The target was a protein adenylyltransferase from Halorubrum.

Target sequence: MGSLTPKLEQEYPISELSIFGSYARGEQESDSDLDILVAFDKPVTLFDLVRLENELAEELGIEVNLVTKDSLKPRIETRVRDELVTV

Starting antibody Fv, numbered sequentially along each chain: VH: QVQLQQSGPGLVKPSQTLSLTCGISGDSITNEYSYWNWLRQSPSRGLEWLGRTYYSQRWINDYAVSMKSRITINPDTSRNQFSLQLNSVTPEDTAVYYCARLLYISDGRLHFSFDVWGRGTLVTVSS VL: QSVLTQPPSASGTPGQRVTISCSGSSSNIGGRQVNWYQQVPGKPPKLLIYYINRRPSGVSDRFSGSKSGTSASLAISGLQSEDEADYYCEALDNNTMLEVFGGGTKLTVL

Folding the sequences together gives this model.
């Protein structure tokens, strides 16, 4: 995670990167996705989001579910904010 | 309901430029979740993606590697339409050409699918 | 040359189950989504299955999709004569986000 973050911050205008969901709660199973919340300080394309998700999955060797702060549904947003683990 | 209306000539001479237009109703060409594509289909090649244009802070084009030297896709925001230009055509470019919307959906995972297609335009390249 | 490999044809009898395979690589099917399109002769393709295994509204639950590794499969249960069509798989390249399509499978209902 640490060595991965500096490389990605050079390629993408990332301002926040946090873990939520089962991995943040310590409840992950062997087939659990790693839920990552991302924010950017400059606009990116939706294709950029998918590329970043793919790069994270490749580097970490697990499935990644990348979610932007603005894409969270209202009822889920509160639950996610309560469990964030900043990377 | 989103619909795509294709127009353009059905006969083009070799070495000329193939030119088609796709009009959009029920959506905006600048919609951030919509990606505007051209494809073609022939018996010998099947369904072949040619390229796309889309708006994300600016206009962006992606082209198939095989087509990159000959293809241009242009948006026209005032008419809510986009065009295909294919230069230096040969009889191998004879095909039914489709425009299609690739739609971004976030329903637990990020994904894209071609959910709306034009009716198709047969373009014959012949002397 | 299609990037994704499908059998050129498939067949079945009414009421049977048919599967259509789609083989890709780690750079496309292996890393993300696969979509399926049905094309009845004389008409444009129609979205049949999206994101591996989801059905658009109005698509029968007789159609299902799956993925394992770098391969995907479309299954059609309770085969009907109107299922006779061409079927295409589609994916995105994981790095370039360029589109890749299968060569298509002509399904014949016997």
């Amino acid at each position: 995670m640490g060595s991965l973050t500096p490389k990605l911050e050079q390629e993408y205008p990332i301002s926040e990167l946090s873990i939520f969901g089962s991995y943040a709660r310590g409840e992950q199973e062997s087939d659990s996705d790693l839920d990552i919340l991302v924010a950017f300080d400059k606009p990116v394309t939706l294709f950029d989001l998918v590329r970043l998700e793919n790069e994270l999955a490749e580097e970490l060797g697990i499935e990644v579910n990348l979610v932007t702060k603005d894409s969270l549904k209202p009822r889920i947003e509160t639950r996610v904010r309560d469990e964030l683990v900043t990377v | 309901q989103v619909q795509l209306q294709q127009s353009g000539p059905g006969l083009v001479k070799p070495s000329q430029t193939l030119s088609l237009t796709c009009g959009i109703s029920g959506d905006s060409i600048t919609n951030e979740y919509s990606y505007w594509n051209w494809l073609r289909q022939s018996p010998s090649r099947g369904l072949e993606w040619l390229g796309r244009t889309y708006y994300s802070q600016r206009w962006i084009n992606d082209y198939a590697v095989s087509m990159k030297s000959r293809i241009t896709i242009n948006p026209d925001t005032s008419r809510n339409q986009f065009s295909l230009q294919l230069n230096s055509v040969t009889p191998e470019d004879t095909a039914v050409y489709y425009c299609a919307r690739l739609l971004y959906i976030s329903d637990g995972r990020l994904h894209f699918s071609f959910d709306v297609w034009g009716r198709g335009t047969l373009v014959t390249v012949s002397s | 040359q299609s990037v994704l490999t499908q059998p050129p044809s498939a067949s079945g009898t009414p009421g049977q189950r048919v599967t259509i395979s789609c083989s890709g690589s780690s750079s496309n099917i292996g890393g993300r989504q696969v979509n399926w399109y049905q094309q009845v002769p004389g008409k444009p393709p129609k979205l049949l299955i999206y994101y591996i295994n989801r059905r658009p509204s109005g698509v029968s639950d007789r159609f299902s999709g799956s993925k394992s590794g770098t391969s995907a499969s479309l299954a059609i249960s309770g085969l009907q004569s109107e299922d006779e069509a061409d079927y295409y798989c589609e994916a995105l390249d994981n790095n370039t986000m360029l589109e890749v399509f299968g060569g298509g499978t002509k399904l014949t209902v016997l």

All structures and binding effects described here were predicted by computation rather than measured.

## Mutant 1

Light Met97Gln, in CDR-L3, gave a better predicted binder and was carried forward. Methionine had rested against target Phe47, Val50 and Arg51. Glutamine retained the Phe47 contact and hydrogen-bonded to target Asp48, while heavy Leu110 gained a backbone hydrogen bond to target Glu53. A polar tip may have suited this boundary between hydrophobic and charged surface.

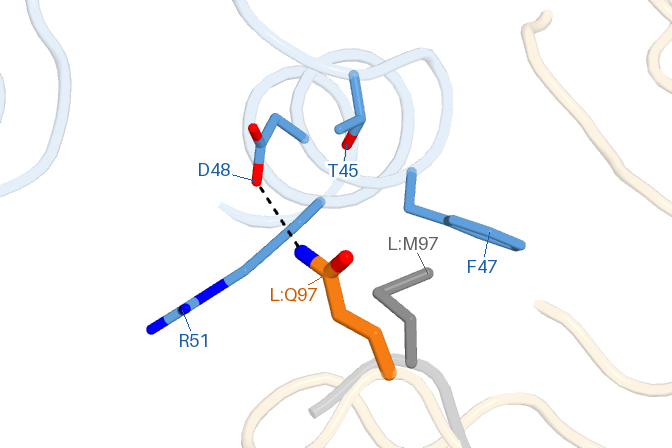
Light Met97Gln (old side chain gray, new orange) near target Phe47, Asp48 and Arg51 (blue), with the old binder overlaid on the new pose. Dashes in these pictures mark polar contacts in a single prediction; some don't hold up in repeat predictions, and the text doesn't count them.

## Mutant 2

Light Asn94Glu, in CDR-L3, made a poorer predicted binder than the best design so far and was dropped. Glutamate preserved the backbone hydrogen bond to target Arg51 and added a hydrogen bond to target Asn54, although light Arg32 lost touch with target Ala57. These contacts did not clearly explain the decline.

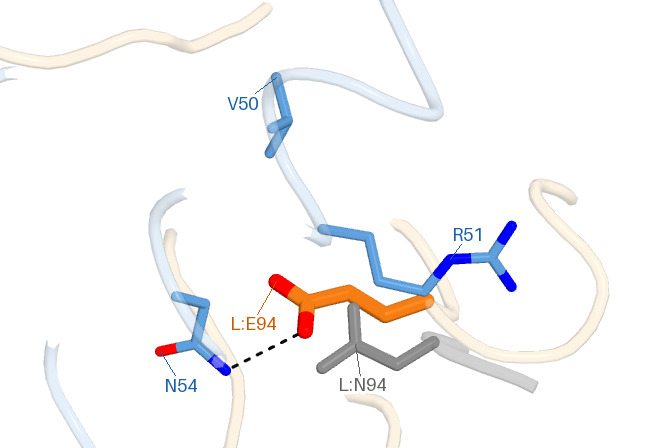
Light Asn94Glu beside target Val50, Arg51 and Asn54.

## Mutant 3

With heavy Leu110Val in CDR-H3 and light Arg32Val in CDR-L1, the antibody was a poorer predicted binder, and neither edit was kept. The leucine had lain against target Leu49, Val50, Glu53 and Leu66, whereas valine only grazed Val50 and Glu53. Replacing the arginine removed a salt bridge to target Glu63. Both valines probably lacked reach, but their effects were not separated.

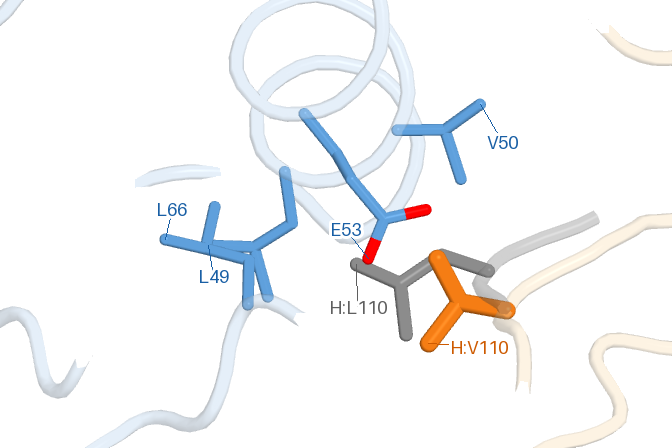
Heavy Leu110Val with target Leu49, Val50, Glu53 and Leu66.

## Mutant 4

Heavy Leu110Ile yielded a poorer predicted binder, so leucine stayed. Isoleucine maintained the contacts with target Leu49, Val50 and Glu53, including the backbone hydrogen bond, but missed Leu66. Like valine, it branches close to the backbone, which suggested that shape mattered here as well as hydrophobicity.

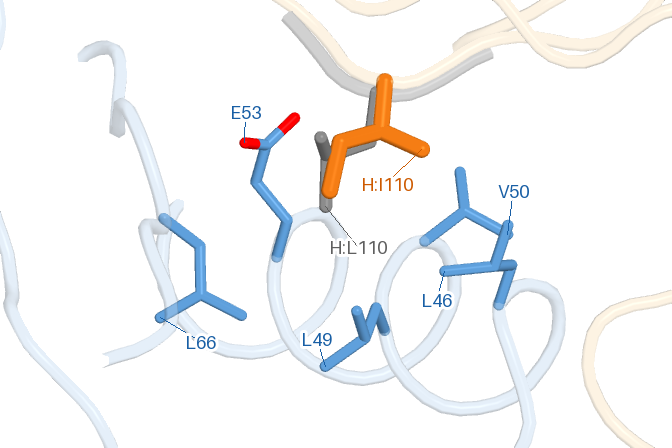
Heavy Leu110Ile among target Leu49, Val50, Glu53 and Leu66.

## Mutant 5

Heavy Tyr55Val in CDR-H2 and heavy Asp107Glu in CDR-H3 together produced a better predicted binder, and both joined the best design so far. Neither position touched the target consistently before or after, leaving the gain unexplained by contacts.

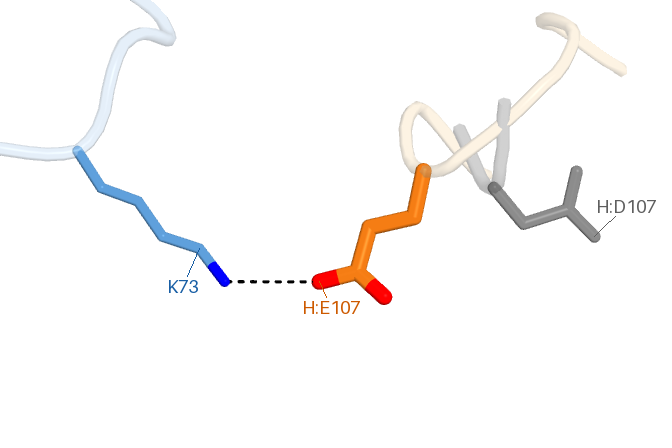
Heavy Asp107Glu shown with target Lys73.

## Mutant 6

Combining heavy Tyr35Phe in CDR-H1 with light Tyr51Arg in CDR-L2 resulted in a poorer predicted binder, which was set aside. Phenylalanine still contacted target Leu46 and Phe47. Where light Tyr51 had only skimmed the target, arginine formed a salt bridge to target Glu53 and hydrogen bonds to Asn65 and the Val64 backbone. However, the antibody shifted, separating heavy Tyr33 from target Leu46 and heavy Tyr104 from target Val50, and breaking the salt bridge between heavy Arg109 and target Glu63. Those losses may have outweighed the new bonds.

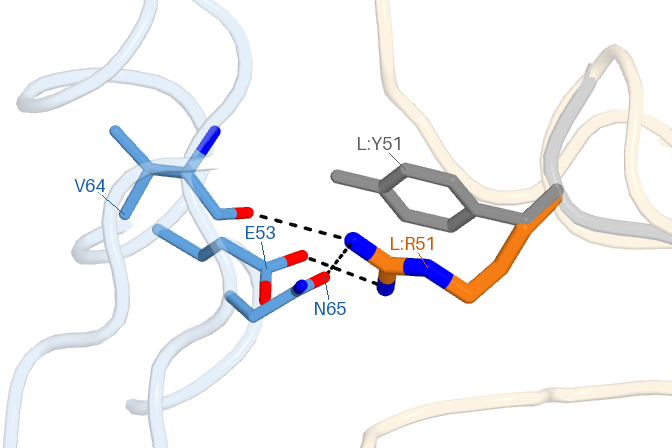
Light Tyr51Arg near target Glu53, Val64 and Asn65, with the old binder overlaid on the new pose.

## Mutant 7

The mutant carrying heavy Tyr33Val in CDR-H1 and light Asn94Tyr was a poorer predicted binder and was discarded. The new tyrosine engaged target Arg51 and Asn54 and hydrogen-bonded to Glu58, where asparagine had merely brushed Arg51. Valine, however, gave up the contact with target Leu46, as did heavy Tyr35, and heavy Leu110 lost its backbone bond to target Glu53. Reduced cover over Leu46 was one possible cause.

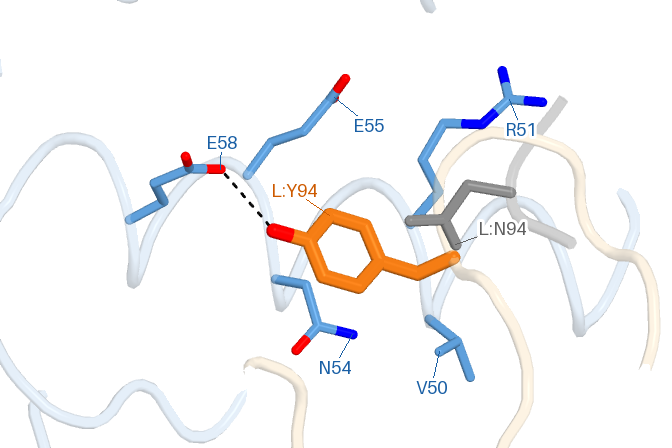
Light Asn94Tyr alongside target Arg51, Asn54 and Glu58.

## Mutant 8

Heavy Glu107Leu and heavy Phe112His, both in CDR-H3, gave a far poorer predicted binder and were not retained. Phenylalanine had spanned target Leu46, Phe47 and Val50, but the smaller, more polar histidine reached only Leu46. Heavy Leu107 met target Ser71, and the binding pose moved. Weakened packing at the hydrophobic center seemed the likelier cause, although neither edit was tested alone.

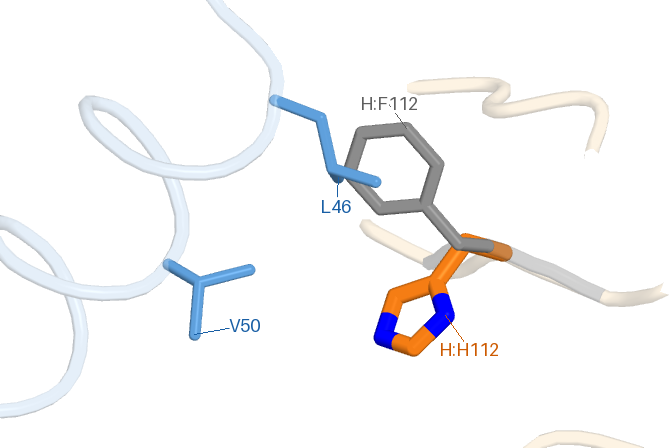
Heavy Phe112His near target Leu46 and Val50, with the old binder overlaid on the new pose.

## Mutant 9

Pairing heavy Tyr33Ser with heavy Tyr35Asp left a much poorer predicted binder, and both tyrosines were kept. Their rings had together covered target Leu46 and Phe47. The mutant could not be placed reliably on the target, so its contacts were unknown. A small polar residue and a charged one were presumably ill suited to this nonpolar patch.

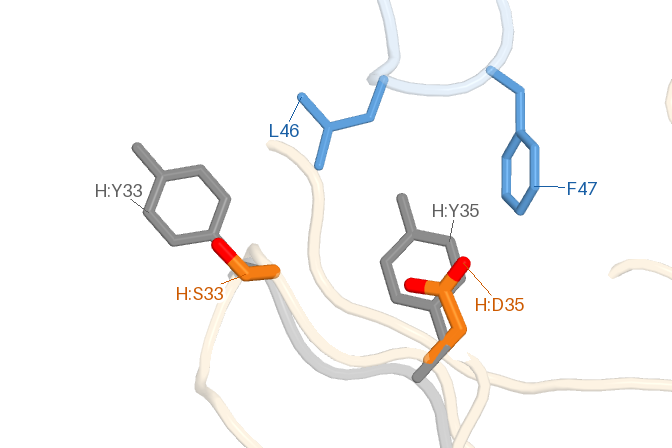
Heavy Tyr35Asp and heavy Tyr33Ser with target Leu46 and Phe47.

## Mutant 10

Light Asn94Phe with light Gln97Arg made a comparable predicted binder, leaving the best design so far unchanged. Phenylalanine settled against target Val50 and Arg51, and arginine exchanged glutamine's contact with target Phe47 for a salt bridge to Asp48. Heavy Leu110 meanwhile lost target Leu66. The gains and losses may have cancelled.

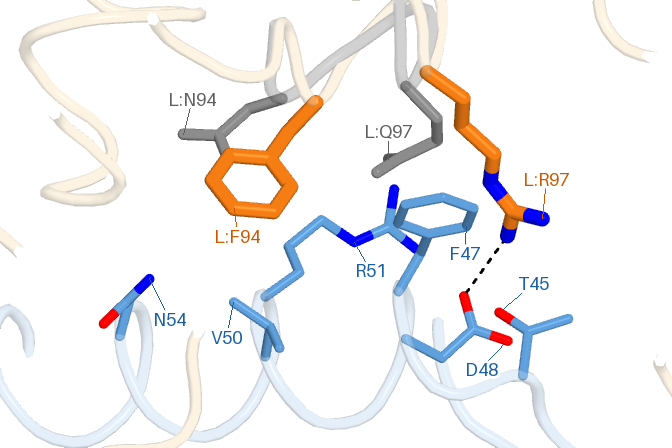
Light Gln97Arg and light Asn94Phe beside target Phe47, Asp48, Val50 and Arg51.

## Mutant 11

After heavy Tyr33Lys and, in CDR-H3, heavy Arg109Tyr, the antibody was about as good a predicted binder as before, and the edits were not adopted. Lysine did not sustain the contact with target Leu46. Arginine's salt bridges to target Asp33 and Glu63 gave way to tyrosine's hydrogen bond to target Asp35 and contacts with Asn65 and Val67. The antibody repositioned, and its alternative contacts apparently compensated.

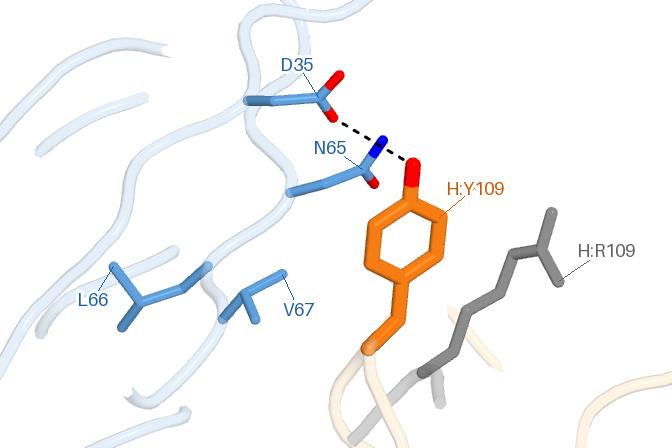
Heavy Arg109Tyr near target Asp35, Asn65 and Val67, with the old binder overlaid on the new pose.

## Mutant 12

Heavy Tyr35Leu and light Asn94Met made a better predicted binder, which became the best design so far. Leucine released target Leu46 but remained against Phe47. Methionine replaced a glancing contact with packing across target Val50, Arg51 and Asn54, plus a backbone hydrogen bond to Arg51. Light Gln97 and light Arg32 gained hydrogen bonds to target Arg51 and Asn54, respectively. The flexible nonpolar methionine plausibly fitted the helix surface, but neither edit could be credited alone.

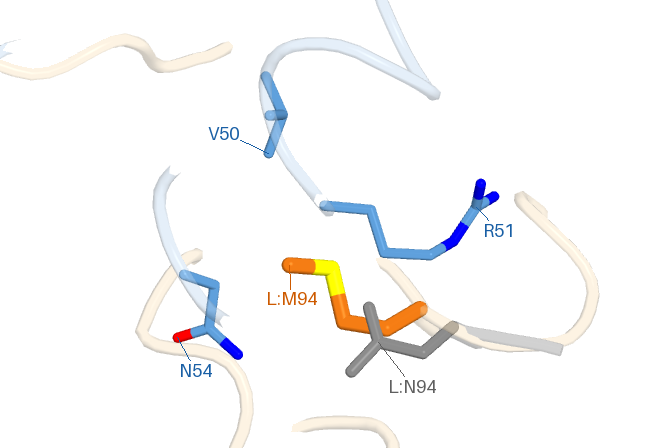
Light Asn94Met beside target Val50, Arg51 and Asn54.

## Mutant 13

Heavy Ile60Ser in CDR-H2 and light Met94Glu yielded a similar predicted binder and were not carried forward. Heavy position 60 made no lasting target contact in either form. Glutamate lost target Val50 but kept the backbone bond to Arg51 and hydrogen-bonded to Asn54, while light Gln97 lost its bond to target Arg51. Methionine therefore appeared dispensable in this combination.

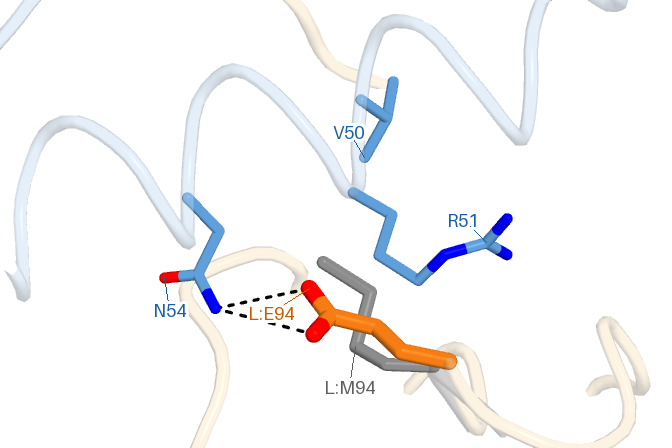
Light Met94Glu with target Val50, Arg51 and Asn54.

## Mutant 14

The reversion heavy Leu35Tyr, together with heavy Tyr104Phe in CDR-H3, produced a far poorer predicted binder and was rejected. The restored tyrosine contacted target Leu46 and Phe47 and hydrogen-bonded to the Leu46 backbone. Heavy residue 104 stayed on target Leu46 but traded Val50 for Phe47. Elsewhere, heavy Tyr54 lost target Phe47 and heavy Leu110 lost target Glu53. Rearranged packing around Phe47 may have been responsible, so the missing hydroxyl could not be singled out.

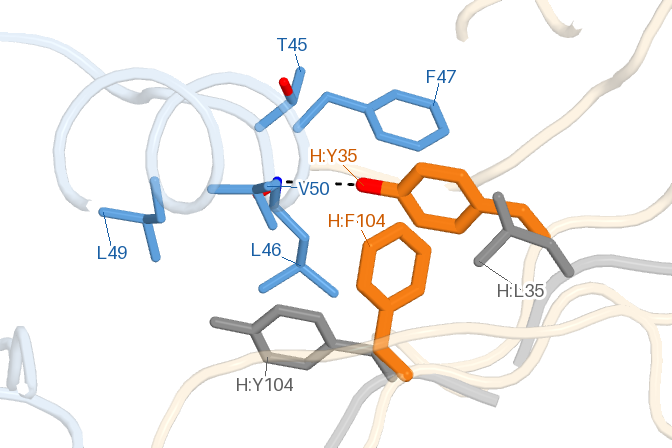
Heavy Tyr104Phe and heavy Leu35Tyr around target Leu46, Phe47 and Val50.

## Mutant 15

Heavy Arg109Gln plus light Arg32Tyr gave a much poorer predicted binder, so both arginines remained. Heavy Arg109 had formed salt bridges to target Asp33 and Glu63, and light Arg32 to target Glu58 and Glu63. Glutamine instead hydrogen-bonded to target Asp33 and Asn65, and tyrosine leaned on target Val50 and Asn54. These neutral contacts probably could not replace charge pairing with the acidic surface.

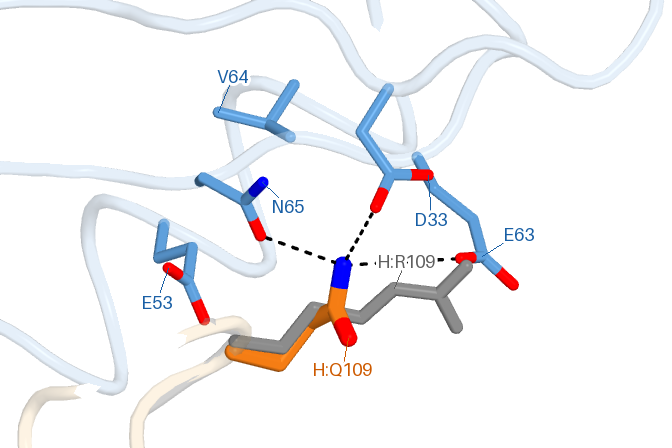
Heavy Arg109Gln near target Asp33, Glu53, Glu63 and Asn65.

## Final design

The best design overall was mutant 12: VH: QVQLQQSGPGLVKPSQTLSLTCGISGDSITNEYSLWNWLRQSPSRGLEWLGRTYVSQRWINDYAVSMKSRITINPDTSRNQFSLQLNSVTPEDTAVYYCARLLYISEGRLHFSFDVWGRGTLVTVSS VL: QSVLTQPPSASGTPGQRVTISCSGSSSNIGGRQVNWYQQVPGKPPKLLIYYINRRPSGVSDRFSGSKSGTSASLAISGLQSEDEADYYCEALDMNTQLEVFGGGTKLTVL

It carried heavy Tyr35Leu, Tyr55Val and Asp107Glu, with light Asn94Met and Met97Gln. It was a far better predicted binder than the starting antibody, and its interface was modelled with moderate confidence.

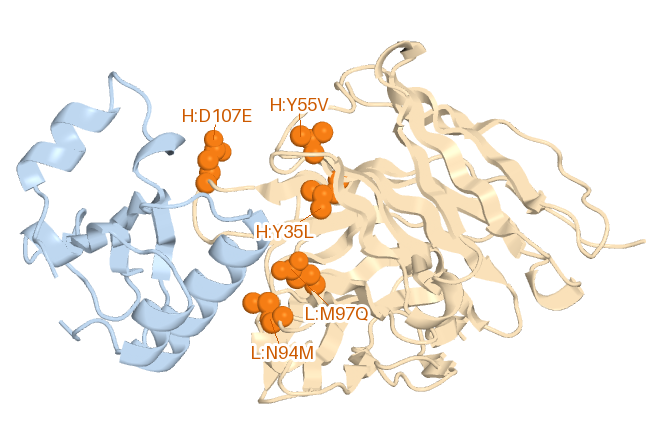
The final complex, with the target pale blue, the binder pale orange and side chains differing from the start as orange spheres.

## What the predictions favored

The predictions favored nonpolar cover over the target helix bearing Leu46, Phe47, Leu49 and Val50. This came chiefly from the rings of heavy Phe112, Tyr104, Tyr33 and Tyr54, with leucines at heavy 35 and 110, the latter also reaching target Leu66. They also favored positive charge facing target Asp33, Glu58 and Glu63, supplied by heavy Arg109 and light Arg32, although one mutant tolerated tyrosine at heavy 109.

Near target Arg51, glutamine at light 97 and methionine at light 94 served well, with some latitude at both. The changes to avoid were beta-branched residues at heavy 110 and, judging from paired edits, small polar or charged residues at heavy 35 and 112, the combination of heavy Tyr35 with Phe104, and removal of both arginines. Extra hydrogen bonds or salt bridges did not reliably improve predicted binding when established contacts were lost.